Substitutions in an antibody against an LprI-like protein

The surface this antibody covers is mostly helical, with two tryptophans, a short loop, several serines and a mix of charged side chains. It belongs to the lysozyme inhibitor LprI-like N-terminal domain-containing protein of Pseudomonas turukhanskensis. All structures and binding effects here are computed predictions, not laboratory measurements.

Target: MPKWEKVRNDVEKRWAFLLQQAGQEPNPTSLKDLQAARSSWENYRDSFCESVSRTYGGAWASSHEADCRTRVGEDFLKSSSGYGW

Starting antibody Fv: VH: EVQLVESGPALVKPTQTLTLTCSFSGFSLSTDGLKASWIRQPPGKALEWLALIEYFSSRDYITYSSSLKTRLTISKDTSKSQVVLTMTNMDPVDTATYYCARLERLDEPFDNGFDLWGRGTLVTVSS VL: QPVLTQPPSASGTPGQRVTISCSGSSSNIGKLSISWYQQVPGTAPKLLIYGNSKRYSGVPDRFSGSKSATSASLAISGLQSEDEADYYCAAIDYDGSEPLVFGGGTKLTVL

Structure prediction before any mutation:
């Protein structure tokens, strides 16, 4: 499995885990806040990496985009690893 | 298992347009990050890359060999699981075995390699 | 447009180590991503090495790849008779406009 695909899958699993935990909290604001955070993070990733693809375009623009998405995904996995809800 | 099979005419006259079809089995052409390529090899000579088509992140990417790009068109038909190459104005020097191949990001996004090849189809251009 | 130069032929005896070179004539090969392919006559090529030095799944560890600023090399240790084939390098410049180029190929004979 290519690294970009593995990181994408791990990011999806991490979000699903965090949202499932937040949904078990007595305070419903925790789930709503995390859902909004996920949406904002996905929009950032998509917009930033599309800009990278256009900047480093040419024949291999898609490889630059895949690399960008992988790196942003890895950063999320690292930054989220210490948190529980 | 994934397979690639090339099809097209074995004989083409000079000036005609060649149309080759690569049929995919075992996965969808809508698969994110899928890259299909055409490579040719004249008898007893080196491999020559021709064209690449990719679907990634909701966009299509198409690239051609710079020396041949005015003669080449690559397209896909997702409903038929086919990638099609056309090459205009064929000449006897274009006689070659034409391969369809998958180009994959095997580890890092910059670790591309042709990890799956069709058996190839010989196209002879003869007056 | 980059040109990749390989020796037209190479040879060795069973058990020896053989090295096949791949060098650029018009660009800095150190920036390129190199892959290596084996082609047994009458068959399609097979991927051996990608990302300069990474072995493709199922390729024996007696195949290895390396790259310097000026050349790339495929090494085959413990040479076997079934290693007799044509070998091609390919280069990708991910920051350039030219997408991909193959080397001229090397015919390896096992004596």

H: and L: mark the binder's heavy and light chains, and unprefixed residues belong to the target. Numbering is sequential along each chain. Each variant is built from and compared with the best design so far, and its substitutions carry forward only where stated.

Variant 1. H:Ser57 to Asp changes a CDR-H2 residue that hydrogen-bonds to Glu65 and Arg69. In CDR-H3, H:Pro109 to Leu replaces a ring resting on Ala66 and Asp67, and H:Asn112 to His alters a residue grazing Trp60 and Ser63. Together they sharply lower predicted affinity. No reliable pose emerges, but aspartate may be repelled by Glu65.

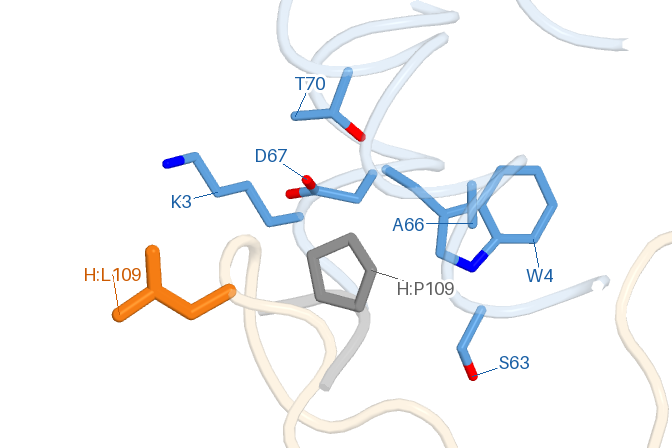
H:Pro109 to Leu, overlaid on the earlier pose, with the old side chain gray, the new one orange and target residues including Ser63, Ala66 and Asp67 blue. Here and below, any dashes link polar atoms that lie close in one sampled model; some don't hold up in repeat predictions, and the text doesn't count them.

Variant 2. H:Phe56 to Ile and H:Tyr61 to Val replace two CDR-H2 rings. The first lies against Trp4, Glu65 and Ala66; the second touches Ala61 and Ser62 and hydrogen-bonds to Glu65. The modelled complex seems more loosely bound. Its geometry is uncertain, though the smaller side chains probably cover less surface, and valine lacks the bonding hydroxyl.

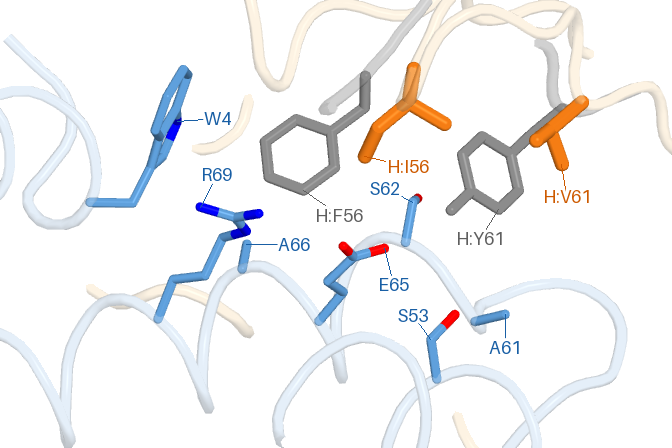
H:Phe56 to Ile and H:Tyr61 to Val, overlaid on the earlier pose near Trp4, Ser62 and Glu65.

Variant 3. H:Asp32 to Asn neutralizes a CDR-H1 residue that touches Trp4 and forms a salt bridge with Arg8. H:Ser57 to Phe replaces the hydroxyl bonded to Glu65 and Arg69. All told, this variant is predicted to bind more strongly, and both substitutions carry forward. H:Asn32 still touches Trp4, H:Phe57 settles against Trp4 and Arg69, and H:Tyr61 gains a hydrogen bond to Ser53. Aromatic packing plausibly outweighs the lost polar contacts.

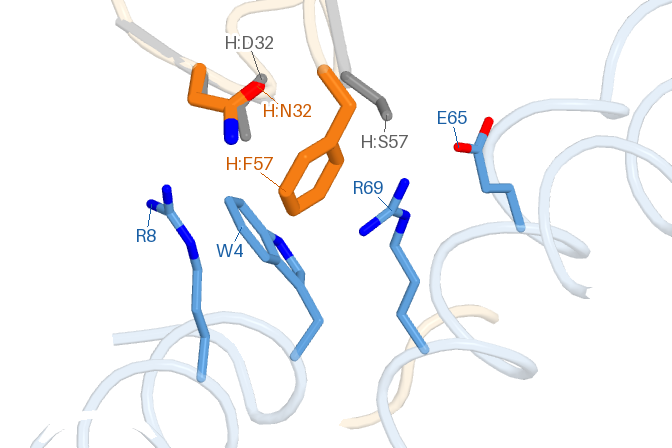
H:Ser57 to Phe and H:Asp32 to Asn, with Trp4, Arg8, Glu65 and Arg69.

Variant 4. H:Phe57 to Asp replaces the ring on Trp4 and Arg69. H:Arg105 to Tyr changes a CDR-H3 residue that contacts Trp4 and Ala66 and hydrogen-bonds to Ser62. The pair strongly disfavors predicted binding. The aspartate sits near Glu65, suggesting repulsion, while the tyrosine only skims the target. H:Asn32 and H:Phe56 both lose Trp4.

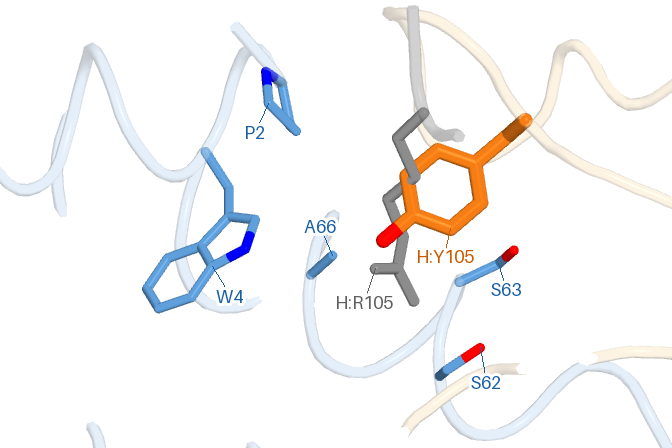
H:Arg105 to Tyr, near Trp4, Ser62 and Ala66.

Variant 5. In CDR-H3, H:Leu103 to Tyr enlarges a residue touching Trp60, and H:Glu108 to Trp replaces the salt-bridge partner of Lys3. These are expected to render the binder far less potent at binding. The new contacts cannot be placed reliably; crowding at Trp60 and the missing charge pair are possible causes.

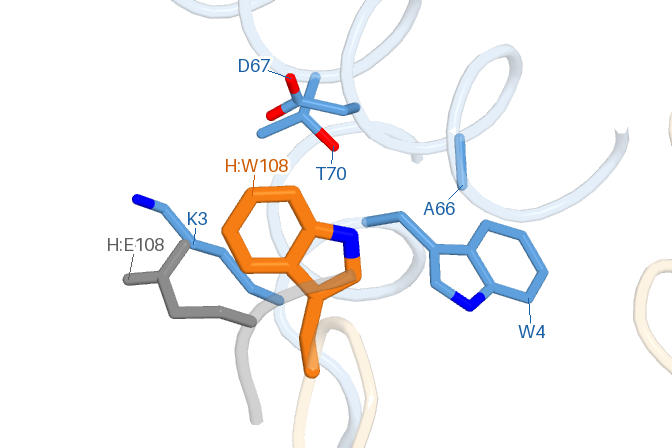
H:Glu108 to Trp, near Lys3, Trp4 and Asp67.

Variant 6. H:Lys35 to Ser changes a CDR-H1 residue with no lasting target contact. It accompanies H:Arg105 to Ser, beside Trp4, Ser62 and Ala66, and H:Asn112 to Ile, at the edge of Trp60 and Ser63. The combination lowers predicted affinity. H:Ser105 touches Pro2 and H:Ile112 meets Trp60, but H:Pro109 loses its backbone hydrogen bond to Ser63. Serine may be too small to cover Trp4.

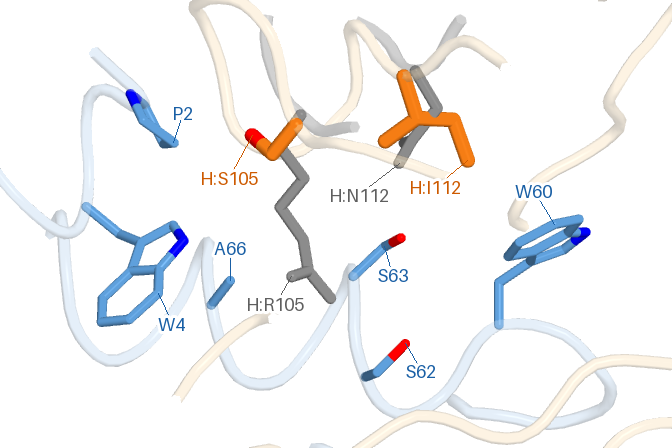
H:Arg105 to Ser and H:Asn112 to Ile, with Pro2, Trp4, Trp60 and Ser63.

Variant 7. H:Asn32 to Phe enlarges a neighbor of Trp4. H:Arg59 to Tyr replaces a CDR-H2 residue that forms salt bridges with Glu50 and Glu65, close to the like-charged Arg69. With both, the computed complex seems more loosely bound. The phenylalanine merely brushes Trp4 and Arg8, and the tyrosine rests on Arg54, probably a poor exchange for the salt bridges.

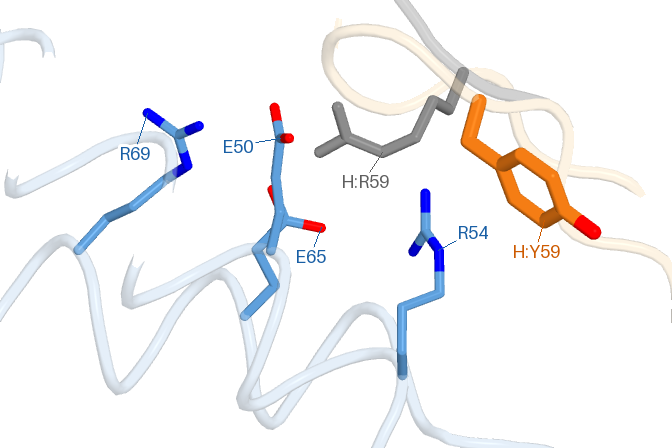
H:Arg59 to Tyr, with Glu50, Arg54, Glu65 and Arg69.

Variant 8. H:Arg59 to Ser replaces the partner of Glu50 and Glu65, while H:Tyr61 to Asp replaces a ring hydrogen-bonded to Ser53 and Glu65. Overall, the variant is predicted to bind much more weakly. Its pose is unresolved, but removing a positive charge and adding a negative one likely suits this acidic patch badly.

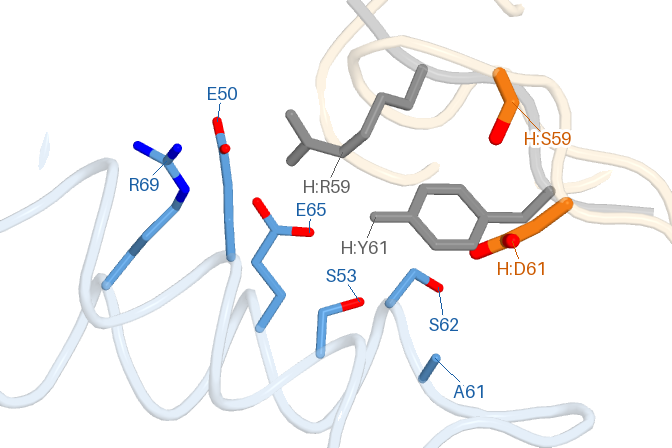
H:Tyr61 to Asp and H:Arg59 to Ser, overlaid on the earlier pose near Glu50, Ser53 and Glu65.

Variant 9. H:Asn32 to Leu changes a contact with Trp4, and L:Ile92 to Phe, in CDR-L3, changes one with Trp60. Applied to the best design so far, they disfavor predicted binding. Both new residues still touch their tryptophans. However, H:Arg59 loses its salt bridges, which new contacts from H:Ser58 to the same glutamates apparently fail to offset.

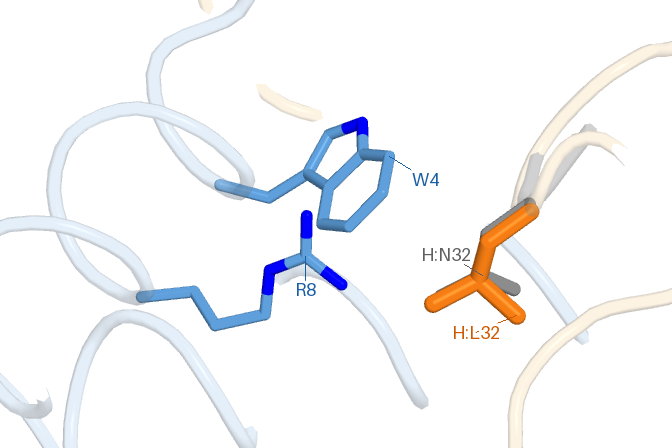
H:Asn32 to Leu, with Trp4 and Arg8.

Variant 10. H:Lys35 to Gly removes a side chain with no persistent target contact, and H:Arg105 to Ile replaces one touching Trp4 and Ala66 and bonded to Ser62. The pair is expected to make binding more potent, and both carry forward. H:Ile105 lies against Trp4, and H:Glu54 now fits against Ser62. Isoleucine may suit the tryptophan's nonpolar surface, though either substitution could be responsible.

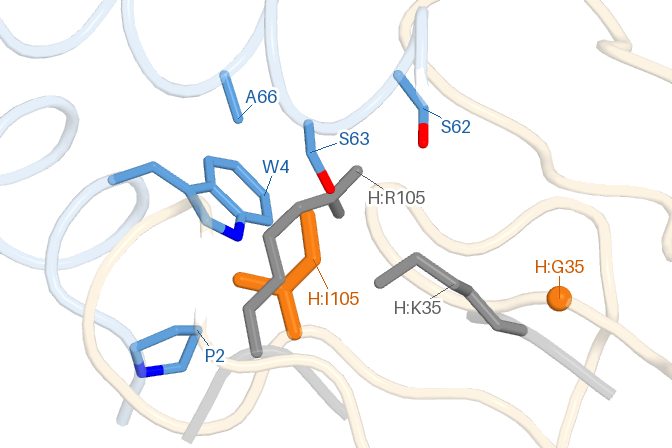
H:Arg105 to Ile and H:Lys35 to Gly, with Trp4, Ser62 and Ala66.

Variant 11. H:Asn112 to Val replaces a residue that now touches Trp60 and hydrogen-bonds to Ser63. L:Gly30 to Glu in CDR-L1 and L:Asn52 to Asp in CDR-L2 change positions without stable target contacts. Together they raise predicted affinity, and all three carry forward. Valine keeps the Trp60 contact, H:Phe57 also reaches Arg8, and neither new acid engages the target. A nonpolar neighbor may suit Trp60, but isoleucine here did not rescue variant 6, so the cause remains open.

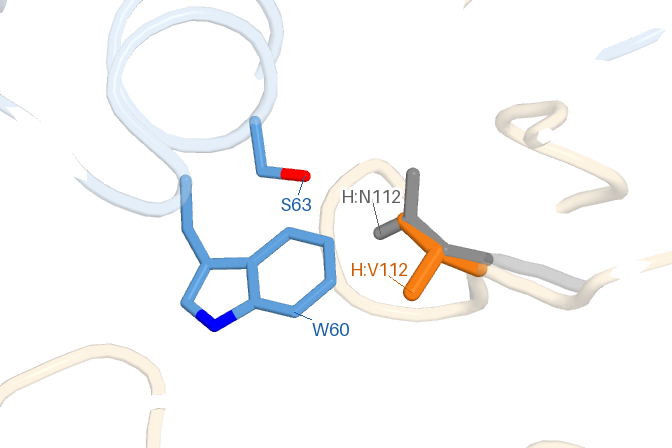
H:Asn112 to Val, with Trp60 and Ser63.

Variant 12. H:Phe57 to Leu replaces the ring spanning Trp4, Arg8 and Arg69, and L:Asp93 to Ser changes a CDR-L3 residue grazing Trp60. The modelled complex seems less tightly bound. Although the serine gains a backbone hydrogen bond to Trp60, leucine retains only Arg69, suggesting that the ring's reach matters.

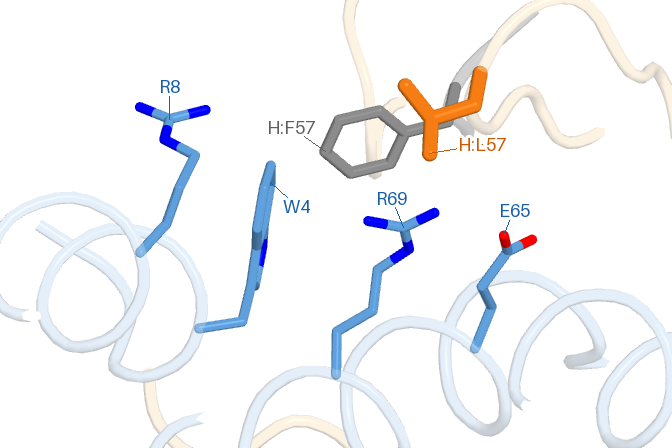
H:Phe57 to Leu, with Trp4, Arg8 and Arg69.

Variant 13. H:Leu52 to Met alters a CDR-H2 contact with Trp60. H:Ile105 to Val shortens a residue that now only skims Pro2, Trp4, Ser62, Ser63 and Ala66. All told, predicted binding is weaker. Methionine keeps Trp60, valine no longer reaches Ser62 or Ala66, and H:Glu54 loses its hydrogen bond to the Trp60 backbone. The local fit may have loosened.

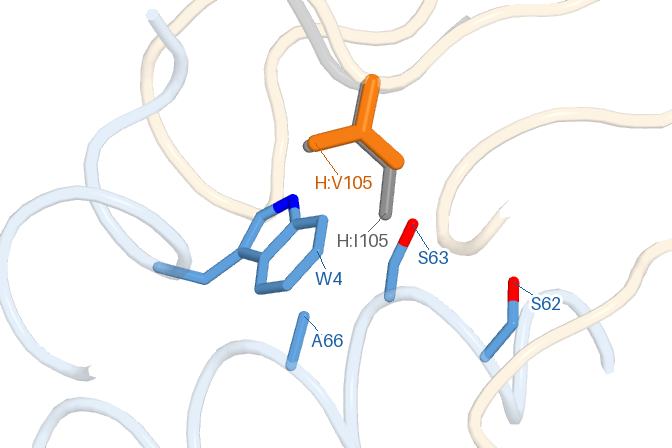
H:Ile105 to Val, with Trp4, Ser62, Ser63 and Ala66.

Variant 14. H:Glu54 to Arg reverses the charge of a CDR-H2 residue bonded to Ser62 and the Trp60 backbone. H:Arg59 to Pro replaces the partner of Glu50 and Glu65. These strongly disfavor computed binding. H:Arg54 bonds to Ser62 and the backbones of Gly58 and Ala59, but proline makes no lasting contact, H:Asn32 loses Trp4 and H:Leu52 loses Trp60. Missing salt bridges and a shifted loop probably both contribute.

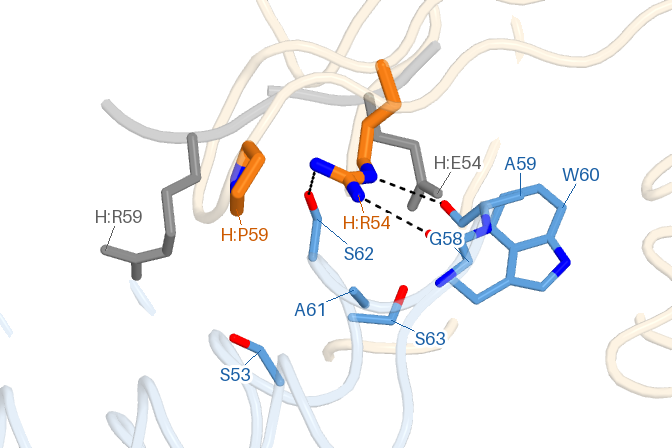
H:Glu54 to Arg and H:Arg59 to Pro, with Gly58, Ala59, Trp60 and Ser62.

Variant 15. H:Phe57 to Ala trims the residue covering Trp4, Arg8 and Arg69. H:Pro109 to Asp replaces one that touches Ala66 and Asp67 and bonds through its backbone to Ser63. The binder is expected to become less potent at binding. Alanine only grazes Arg69, aspartate disengages, perhaps repelled by Asp67, and H:Asp107 loses its backbone bond to Lys3.

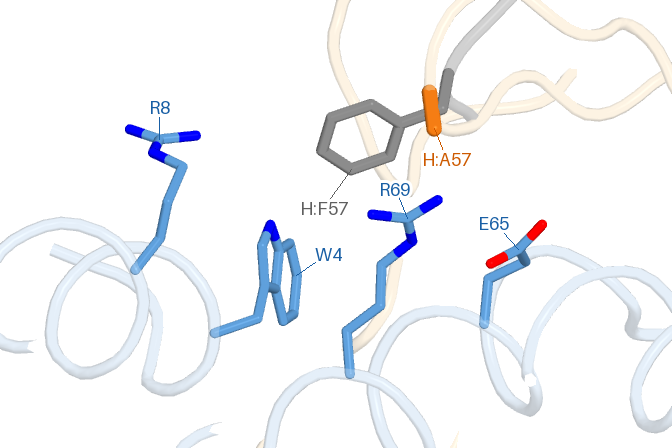
H:Phe57 to Ala, with Trp4, Arg8 and Arg69.

Variant 16. H:Arg59 to Lys keeps the charge facing Glu50 and Glu65. H:Tyr61 to Ala removes the side chain bonded to Ser53 and Glu65, and H:Pro109 to Lys replaces the ring on Ala66 and Asp67. Together they greatly lower predicted affinity. With no dependable pose, lost tyrosine contacts and a more flexible CDR-H3 are only possible explanations.

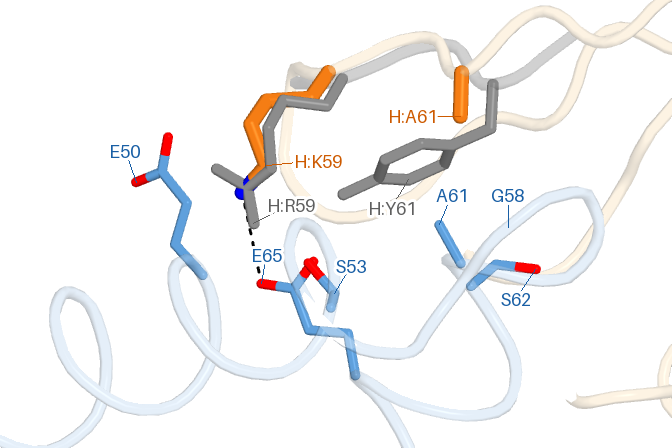
H:Arg59 to Lys and H:Tyr61 to Ala, with Glu50, Ser53 and Glu65.

Variant 17. H:Ile105 to Met lengthens a residue skimming Trp4 and its surroundings. In CDR-L3, L:Tyr94 to His changes a ring on Trp60 and Ser63, and L:Leu100 to Gly removes a side chain brushing Trp60. The set strongly disfavors predicted binding. Methionine fits against Trp4, Ser62 and Ala66, but histidine loses Ser63, and both L:Gly100 and H:Glu54 are out of contact with Trp60. Disruption around Trp60 may outweigh the added packing.

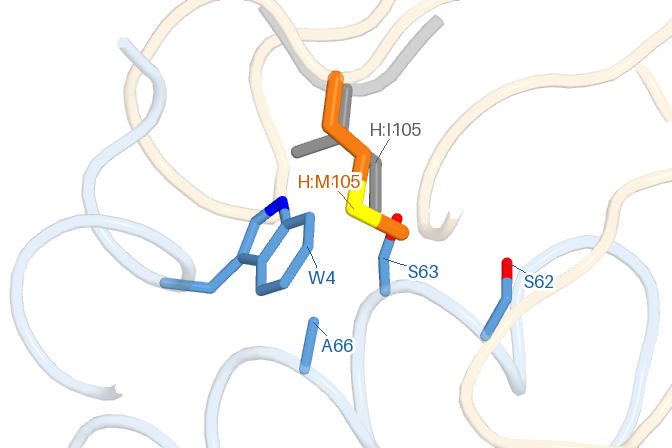
H:Ile105 to Met, with Trp4, Ser62, Ser63 and Ala66.

The best design overall is variant 11, which has a confidently modelled interface and is predicted to bind far better than the start. It carries H:Asp32 to Asn, H:Lys35 to Gly, H:Ser57 to Phe, H:Arg105 to Ile, H:Asn112 to Val, L:Gly30 to Glu and L:Asn52 to Asp.

Final design: VH: EVQLVESGPALVKPTQTLTLTCSFSGFSLSTNGLGASWIRQPPGKALEWLALIEYFFSRDYITYSSSLKTRLTISKDTSKSQVVLTMTNMDPVDTATYYCARLEILDEPFDVGFDLWGRGTLVTVSS VL: QPVLTQPPSASGTPGQRVTISCSGSSSNIEKLSISWYQQVPGTAPKLLIYGDSKRYSGVPDRFSGSKSATSASLAISGLQSEDEADYYCAAIDYDGSEPLVFGGGTKLTVL

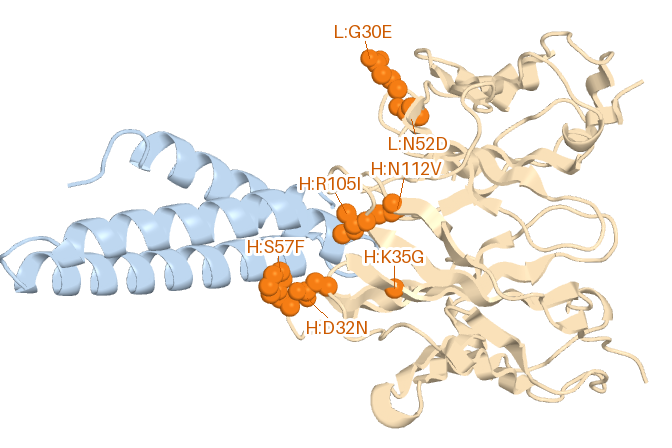
The final complex, with the target pale blue, the binder pale orange and side chains that differ from the start as orange spheres.

Because every variant combines substitutions, preferences at single positions are inferences. The predictions favor covering both target tryptophans. Trp4 takes aromatic rings at H:Phe56 and H:Phe57, with H:Asn32 and the medium-sized, nonpolar H:Ile105 nearby. Trp60 takes aliphatic side chains at H:Leu52, H:Leu103, H:Val112 and L:Ile92, together with the ring of L:Tyr94.

They also favor specific polar partners: H:Arg59 for Glu50 and Glu65, H:Tyr61 for Ser53 and Glu65, H:Glu54 for Ser62 and the Trp60 backbone, and H:Glu108 for Lys3, beside the rigid H:Pro109. They argue against placing acids near Glu65 or Asp67, shrinking the CDR-H2 rings, or giving up the H:Arg59 salt bridges for new contacts elsewhere.